Biochemist: The target is a type II toxin-antitoxin system HicA family toxin from Alphaproteobacteria.

Target sequence: MDRRFEQMQRNPNADWRIEDVAAICKAFELQCEKPRSGSSHYKISHPSQHAILTVPFNRPIKPVYIRKLIEFIEAVKSAT

Starting antibody Fv, numbered sequentially along each chain: VH: EVKLVESGEGLVKPGGSLKLSCAASGFTFSDYEMSWVRQTPEKRLDWVAYILPDDGDKYYADTVKGRFTISRDNARNTLYLQMSSLKSEDTAMYYCTRLDYDEDSQYLAVWGTGTTVTVSS VL: DIVMTQSQKFMSTSVGDRVSVTCKASQNVYSFLAWYQQKSGQSPKVVIYSASSRASGVPDRFTGSGSGTDFTLTISNVQSEDLAEYFCHQDFSEPWTFGGGTKLEIK

The two are predicted to dock like this:
Amino acid sequence: MDRRFEQMQRNPNADWRIEDVAAICKAFELQCEKPRSGSSHYKISHPSQHAILTVPFNRPIKPVYIRKLIEFIEAVKSAT
Amino acid sequence: EVKLVESGEGLVKPGGSLKLSCAASGFTFSDYEMSWVRQTPEKRLDWVAYILPDDGDKYYADTVKGRFTISRDNARNTLYLQMSSLKSEDTAMYYCTRLDYDEDSQYLAVWGTGTTVTVSS
Amino acid sequence: DIVMTQSQKFMSTSVGDRVSVTCKASQNVYSFLAWYQQKSGQSPKVVIYSASSRASGVPDRFTGSGSGTDFTLTISNVQSEDLAEYFCHQDFSEPWTFGGGTKLEIK
């Protein structure tokens, strides 16, 4: 288990940054595409899920996006 | 009172251009993400685009990407939608909307009165 | 794109009745589901967000339920001012999408 993920689950309202999202992507083997020039979103996907999440670089990341990421990861865990 | 008022209605031919404006009042405009949503003549609602508070991050539906540009002027409390290469399927009532947040939730809390765009030959 | 389906385009009701409007998502949207009310000649207005949270000023007779793919807006003790078109809306995955609408009318 990733301690960063547990902290996100307990407090999605904390000052989470795109670097935290990138680390979570690595920990759960998610596909995280950095934006091409002119885009400020990460696209997050996994082969087990049809949905693709889009997470803006804005600081701090709005808690709604952290909640979406948590739900996405739970769905990935359930499928693997 | 919180208020959003769109303007720039028009009748244009396919391939034409039009710029919509949305005047915001009654709240700190620069704190909010803003969006455009359109309602077709068949009454279907389509999300068009949204923009983050800092005017740096812009997001578009695939159907308008490359043709529409959302922008904002925080000093003038105004949201814009520059439309080009207009098609008949772009015919709709265009609403300016404000995204609100409640903890880890979001929703389109404030809607303008709408402005009509008609694209026909 | 996630397709939001409201299978009933029209529903007849009477003042005082209880009515349920349904919405089905083509993929899991968890609780990222809102309901919008649109009265004739007016802009849409949010009534429920996050599947079950009532927006400010919305009467207790409006309740939202469901999660995942199946959602319901229930209006108890329907009042004349509740007669409108109702749209569900997912904001889990872009593009954000709306259902086709369900219009409540008087029998």

Structural biologist: Every structure and binding outcome here comes from computational prediction rather than measurement.

Biochemist: In CDR-H3, VH Tyr101 lies against the target's Lys62 and Val64. What does Y101I do?

Structural biologist: The swap is predicted to be harmful, so the parent, our best design so far, stays. The mutant has no reliable placement. Isoleucine probably cannot cover that surface as a broad ring does.

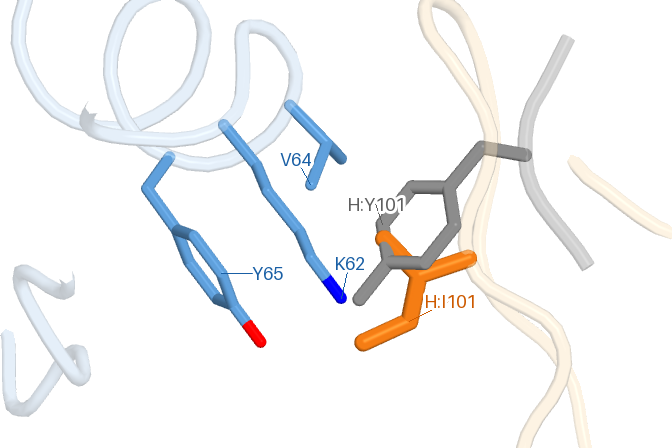
VH Y101I beside target Lys62, Val64 and Tyr65, with the old side chain gray, the new one orange and target residues blue. Dashes in these pictures mark polar contacts in a single prediction; a bond that most other predictions lack is treated as absent in the text.

Biochemist: VL Phe92, in CDR-L3, contacts the target's Ala51, Leu53 and Lys68, and its backbone hydrogen-bonds to that lysine. What about F92S?

Structural biologist: That is predicted to be severely damaging, leaving the binding mode uncertain. Small, polar serine likely leaves a greasy patch uncovered.

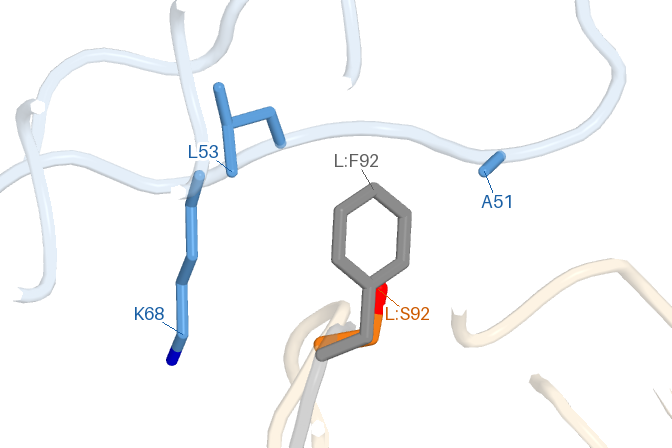
VL F92S with target Ala51, Leu53 and Lys68.

Biochemist: VH Leu52, in CDR-H2, only grazes the target's Asn58. How does L52G fare?

Structural biologist: It is predicted to be advantageous and becomes the parent. Gly52 makes no lasting contact, but the target's His41 gains a contact with VH Tyr50 and a hydrogen bond with VH Asp57. Removing bulk may let the loop settle better.

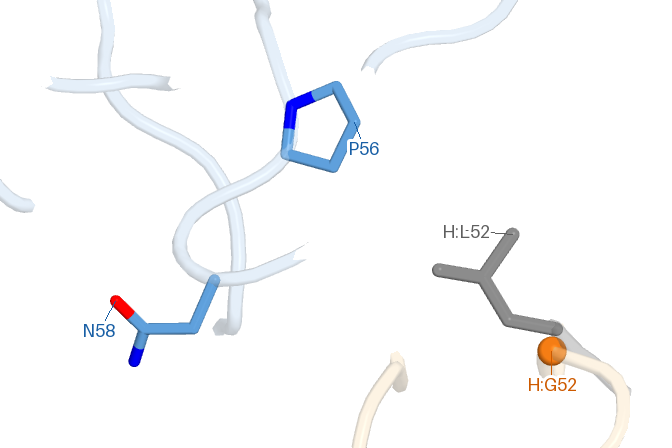
VH L52G near target Pro56 and Asn58.

Biochemist: In CDR-L1, VL Phe32 rests on the target's helical Val64, Arg67 and Lys68. Suppose we take F32E.

Structural biologist: This mutant is predicted to be very harmful and cannot be positioned with confidence. Despite the positive charges nearby, the ring's job is probably to cover valine and the hydrocarbon stems of arginine and lysine.

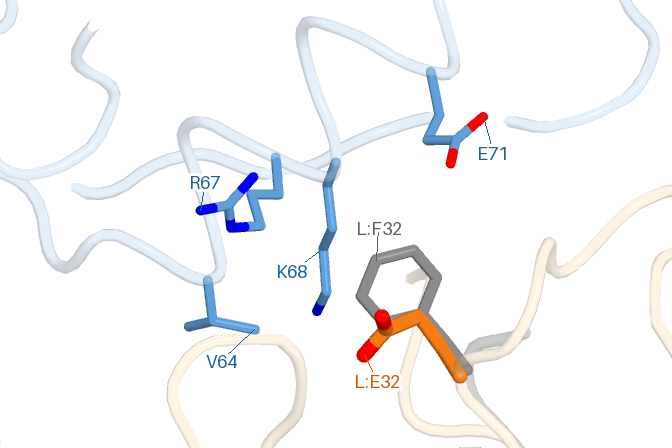
VL F32E overlaid on the parent's pose, with target Val64, Arg67, Lys68 and Glu71.

Biochemist: And F32T, replacing that same ring with something uncharged?

Structural biologist: Again the swap is predicted to be severely damaging, with no dependable pose. That points to the lost ring, more than glutamate's charge, as the shared problem.

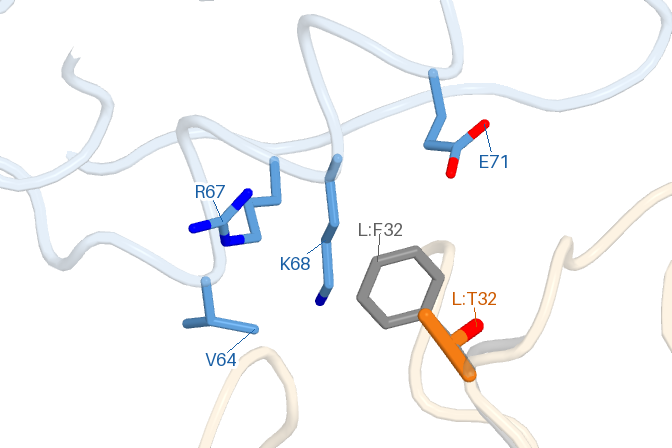
VL F32T overlaid on the parent's pose, with target Val64, Arg67, Lys68 and Glu71.

Biochemist: Nearby, VL Tyr30 leans on the target's Glu71. What comes of Y30I?

Structural biologist: It is predicted to be harmful. Ile30 still touches Glu71, so the contacts offer no clear explanation.

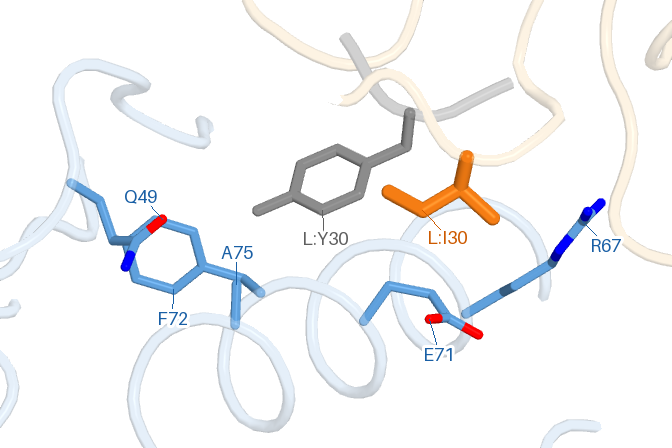
VL Y30I with target Gln49, Arg67, Glu71, Phe72 and Ala75.

Biochemist: VL Ser93, in CDR-L3, hydrogen-bonds to the backbone of the target's Ile52. How about S93N?

Structural biologist: The change is predicted to be damaging. Asn93 keeps that bond and VL Ser50 gains one to the target's Arg67, but VL Glu94 loses contact with the target's Thr54. A larger side chain may nudge the loop aside.

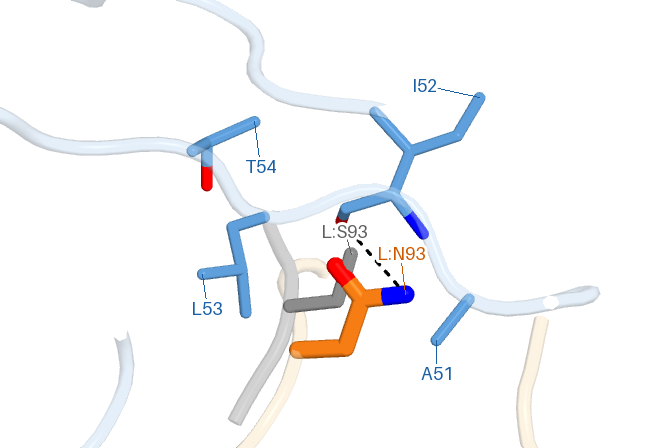
VL S93N with target Ala51, Ile52, Leu53 and Thr54.

Biochemist: Back in CDR-H2, VH Gly56 just brushes the target's Ser40. What happens with G56Y?

Structural biologist: This one is predicted to be helpful and joins L52G in the parent. Tyr56 only skims the target's Gly38, Ser39 and Ser40, while VH Tyr59 picks up target Lys43 and VL Glu94 picks up target Ile52. The benefit may be indirect, through how the antibody sits.

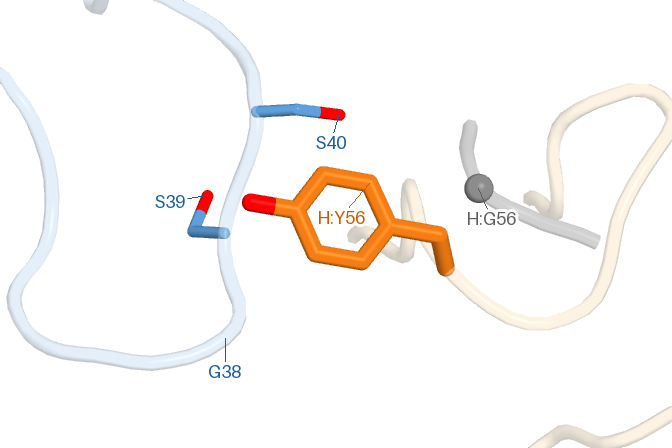
VH G56Y beside target Gly38, Ser39 and Ser40.

Biochemist: Its neighbor, VH Asp57, touches the target's Ser40 and hydrogen-bonds to His41. What does D57M give?

Structural biologist: A mutant predicted to be highly damaging, with no trustworthy pose. Methionine cannot reproduce the carboxylate's hydrogen bonding, which probably anchors this loop.

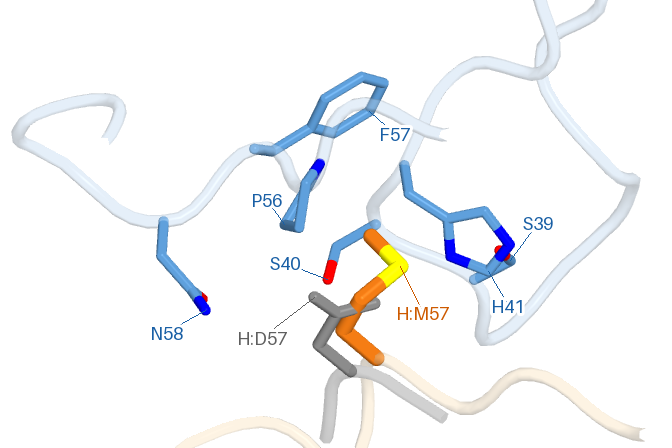
VH D57M overlaid on the parent's pose, with target Ser39, Ser40, His41, Pro56, Phe57 and Asn58.

Biochemist: VL Ser93 now touches the target's Ala51 as well as bonding to Ile52. What about S93L?

Structural biologist: That is predicted to be very harmful. Leu93 reaches the target's Ala51, Ile52, Leu53 and Phe72, but the hydrogen bond goes. VL Phe92 loses target Ala51 and Leu53, and VL Asp91 loses its salt bridge to target Lys68. Leucine seems to take up space at its neighbors' expense.

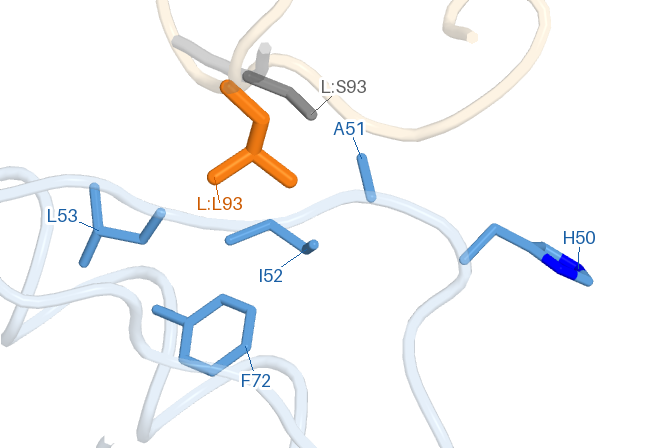
VL S93L with target His50, Ala51, Ile52, Leu53 and Phe72.

Biochemist: In the parent, VL Phe92 still covers the target's Ala51, Leu53 and Lys68. How does F92D do?

Structural biologist: It is predicted to be severely damaging, and the complex is poorly defined. Aspartate could pair with lysine, but a charge against alanine and leucine is likely costly.

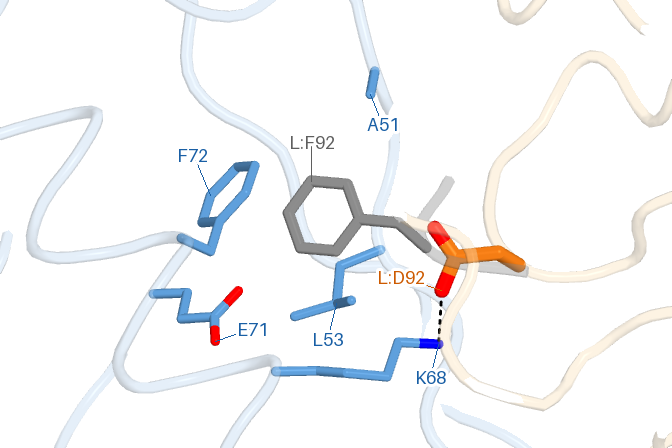
VL F92D with target Ala51, Leu53, Lys68, Glu71 and Phe72.

Biochemist: And F92M, putting a flexible hydrophobic chain on that patch?

Structural biologist: It too is predicted to be very harmful. Met92 retains only the target's Lys68. Farther off, VH Tyr59 leaves target Lys43 and VH Tyr101 loses a hydrogen bond to target Tyr65. Alongside serine and aspartate, this suggests that the ring's size and shape matter as well as its greasiness.

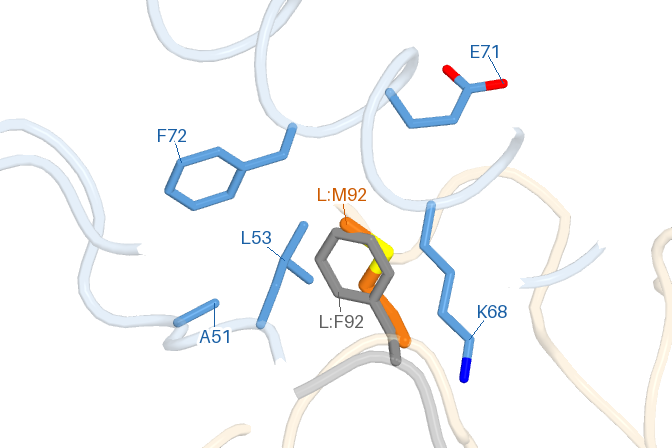
VL F92M with target Ala51, Leu53, Lys68, Glu71 and Phe72.

Biochemist: VH Pro53, in CDR-H2, makes only glancing contact with the target's Asn58. What is the verdict on P53F?

Structural biologist: The swap is predicted to be harmful. Phe53 does settle against Asn58, but VH Tyr59 loses the target's His41. Proline may help hold the loop's shape.

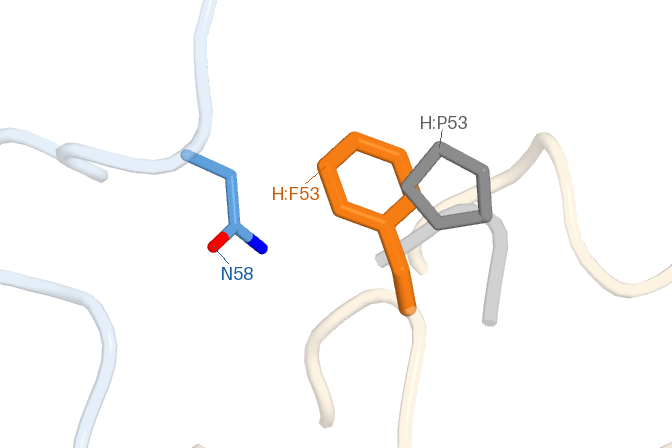
VH P53F beside target Asn58.

Biochemist: VH Tyr59, in the same loop, lies on the target's strand residues His41 and Lys43. What about Y59L?

Structural biologist: It is predicted to be advantageous, so the parent takes it on. Leu59 keeps His41 and trades Lys43 for the target's Thr54, although VL Glu94 no longer nestles against target Ile52. A compact hydrophobic side chain may fit these strands better.

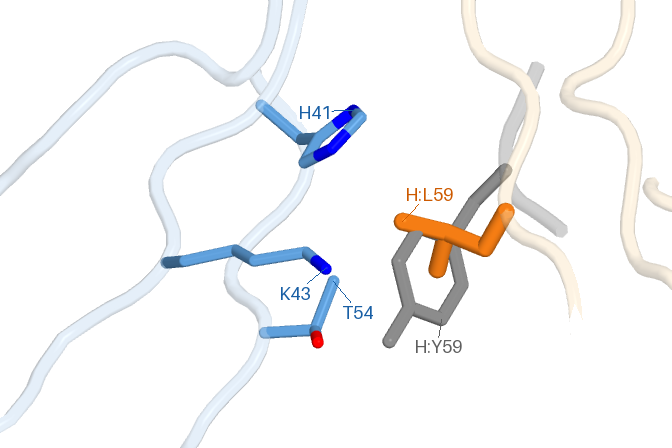
VH Y59L with target His41, Lys43 and Thr54.

Biochemist: VL Ser93 retains its contact with the target's Ala51 and its bond to Ile52. How does S93V fare?

Structural biologist: This swap is predicted to be highly damaging. Val93 touches Ala51 but lacks the hydrogen bond. VL Phe92 gains target Glu71, while VH Gln106 loses target Tyr65 and VL Gln27 loses target His50. With asparagine costing less than leucine or valine, the site seems to want a small hydrogen-bonding side chain.

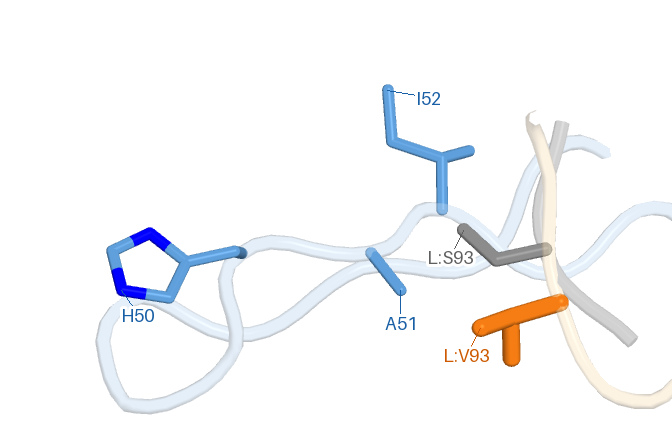
VL S93V with target His50, Ala51 and Ile52.

Biochemist: With Leu59 in place, VH Asp57 contacts the target's Ser40 and His41, hydrogen-bonding to the serine's backbone and to the histidine. What does D57M do in this parent?

Structural biologist: It is predicted to be harmful, though less so than before. Met57 touches the target's Ser40 and Pro56, and the backbones of VH Tyr56 and Met57 both bond to Ser40. His41 is lost, however, and those bonds apparently cannot compensate.

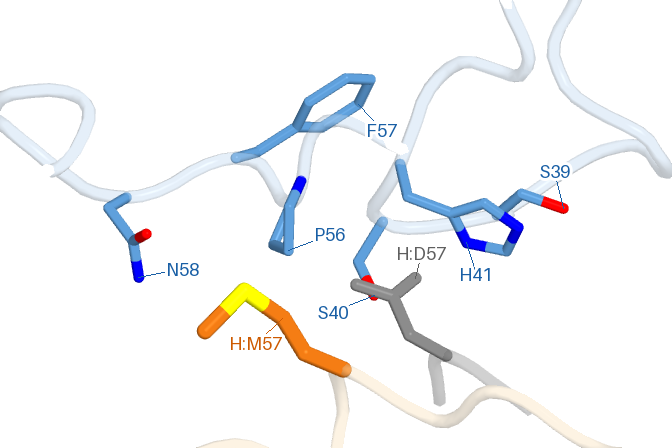
VH D57M with target Ser39, Ser40, His41, Pro56, Phe57 and Asn58.

Biochemist: VH Glu103, in CDR-H3, hardly reaches the target's Pro63. And E103S?

Structural biologist: That is predicted to be harmless, with no real gain, so the parent stays. Ser103 is just as marginal against Pro63, suggesting that this side chain contributes little.

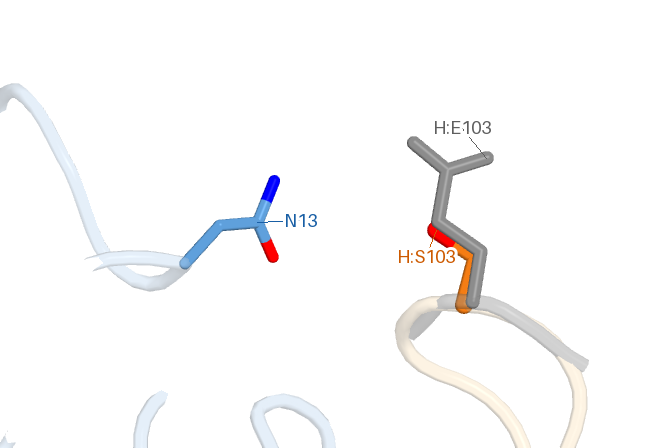
VH E103S with target Asn13.

Biochemist: Which design comes out best overall?

Structural biologist: The one carrying VH L52G, G56Y and Y59L, all in CDR-H2. It is predicted to be much better than the start, with moderate confidence in its modelled interface.

Final sequence: VH: EVKLVESGEGLVKPGGSLKLSCAASGFTFSDYEMSWVRQTPEKRLDWVAYIGPDDYDKLYADTVKGRFTISRDNARNTLYLQMSSLKSEDTAMYYCTRLDYDEDSQYLAVWGTGTTVTVSS VL: DIVMTQSQKFMSTSVGDRVSVTCKASQNVYSFLAWYQQKSGQSPKVVIYSASSRASGVPDRFTGSGSGTDFTLTISNVQSEDLAEYFCHQDFSEPWTFGGGTKLEIK

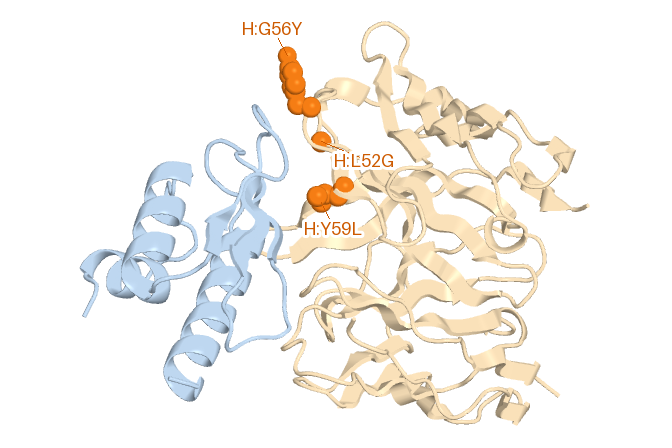
The whole final complex, with the target pale blue, the binder pale orange and side chains that differ from the start as orange spheres.

Biochemist: So what does this target want from a binder?

Structural biologist: The predictions favor aromatic rings over its exposed hydrocarbon: VL Phe92 on target Ala51, Leu53 and Lys68, VL Phe32 on target Val64, Arg67 and Lys68, and VH Tyr101 on target Lys62, Val64 and Tyr65. They also prefer tyrosine to isoleucine at VL 30, beside target Glu71.

Among polar contacts, they favor little VL Ser93 bonding to the target's Ile52 backbone, and VH Asp57 bonding to target Ser40 and His41. The model also pairs VH Asp104, VL Asp91 and VL Glu94 with target Arg67, Lys68 and Lys43 respectively, though no swap tests these salt bridges.

Around VH Asp57, the favored loop has Gly52, Pro53, Tyr56 and a compact Leu59 against target His41 and Thr54. The predictions argue against trading the key rings for charges or smaller side chains, enlarging VL Ser93, or giving up a well-placed hydrogen bond for extra hydrophobic contact.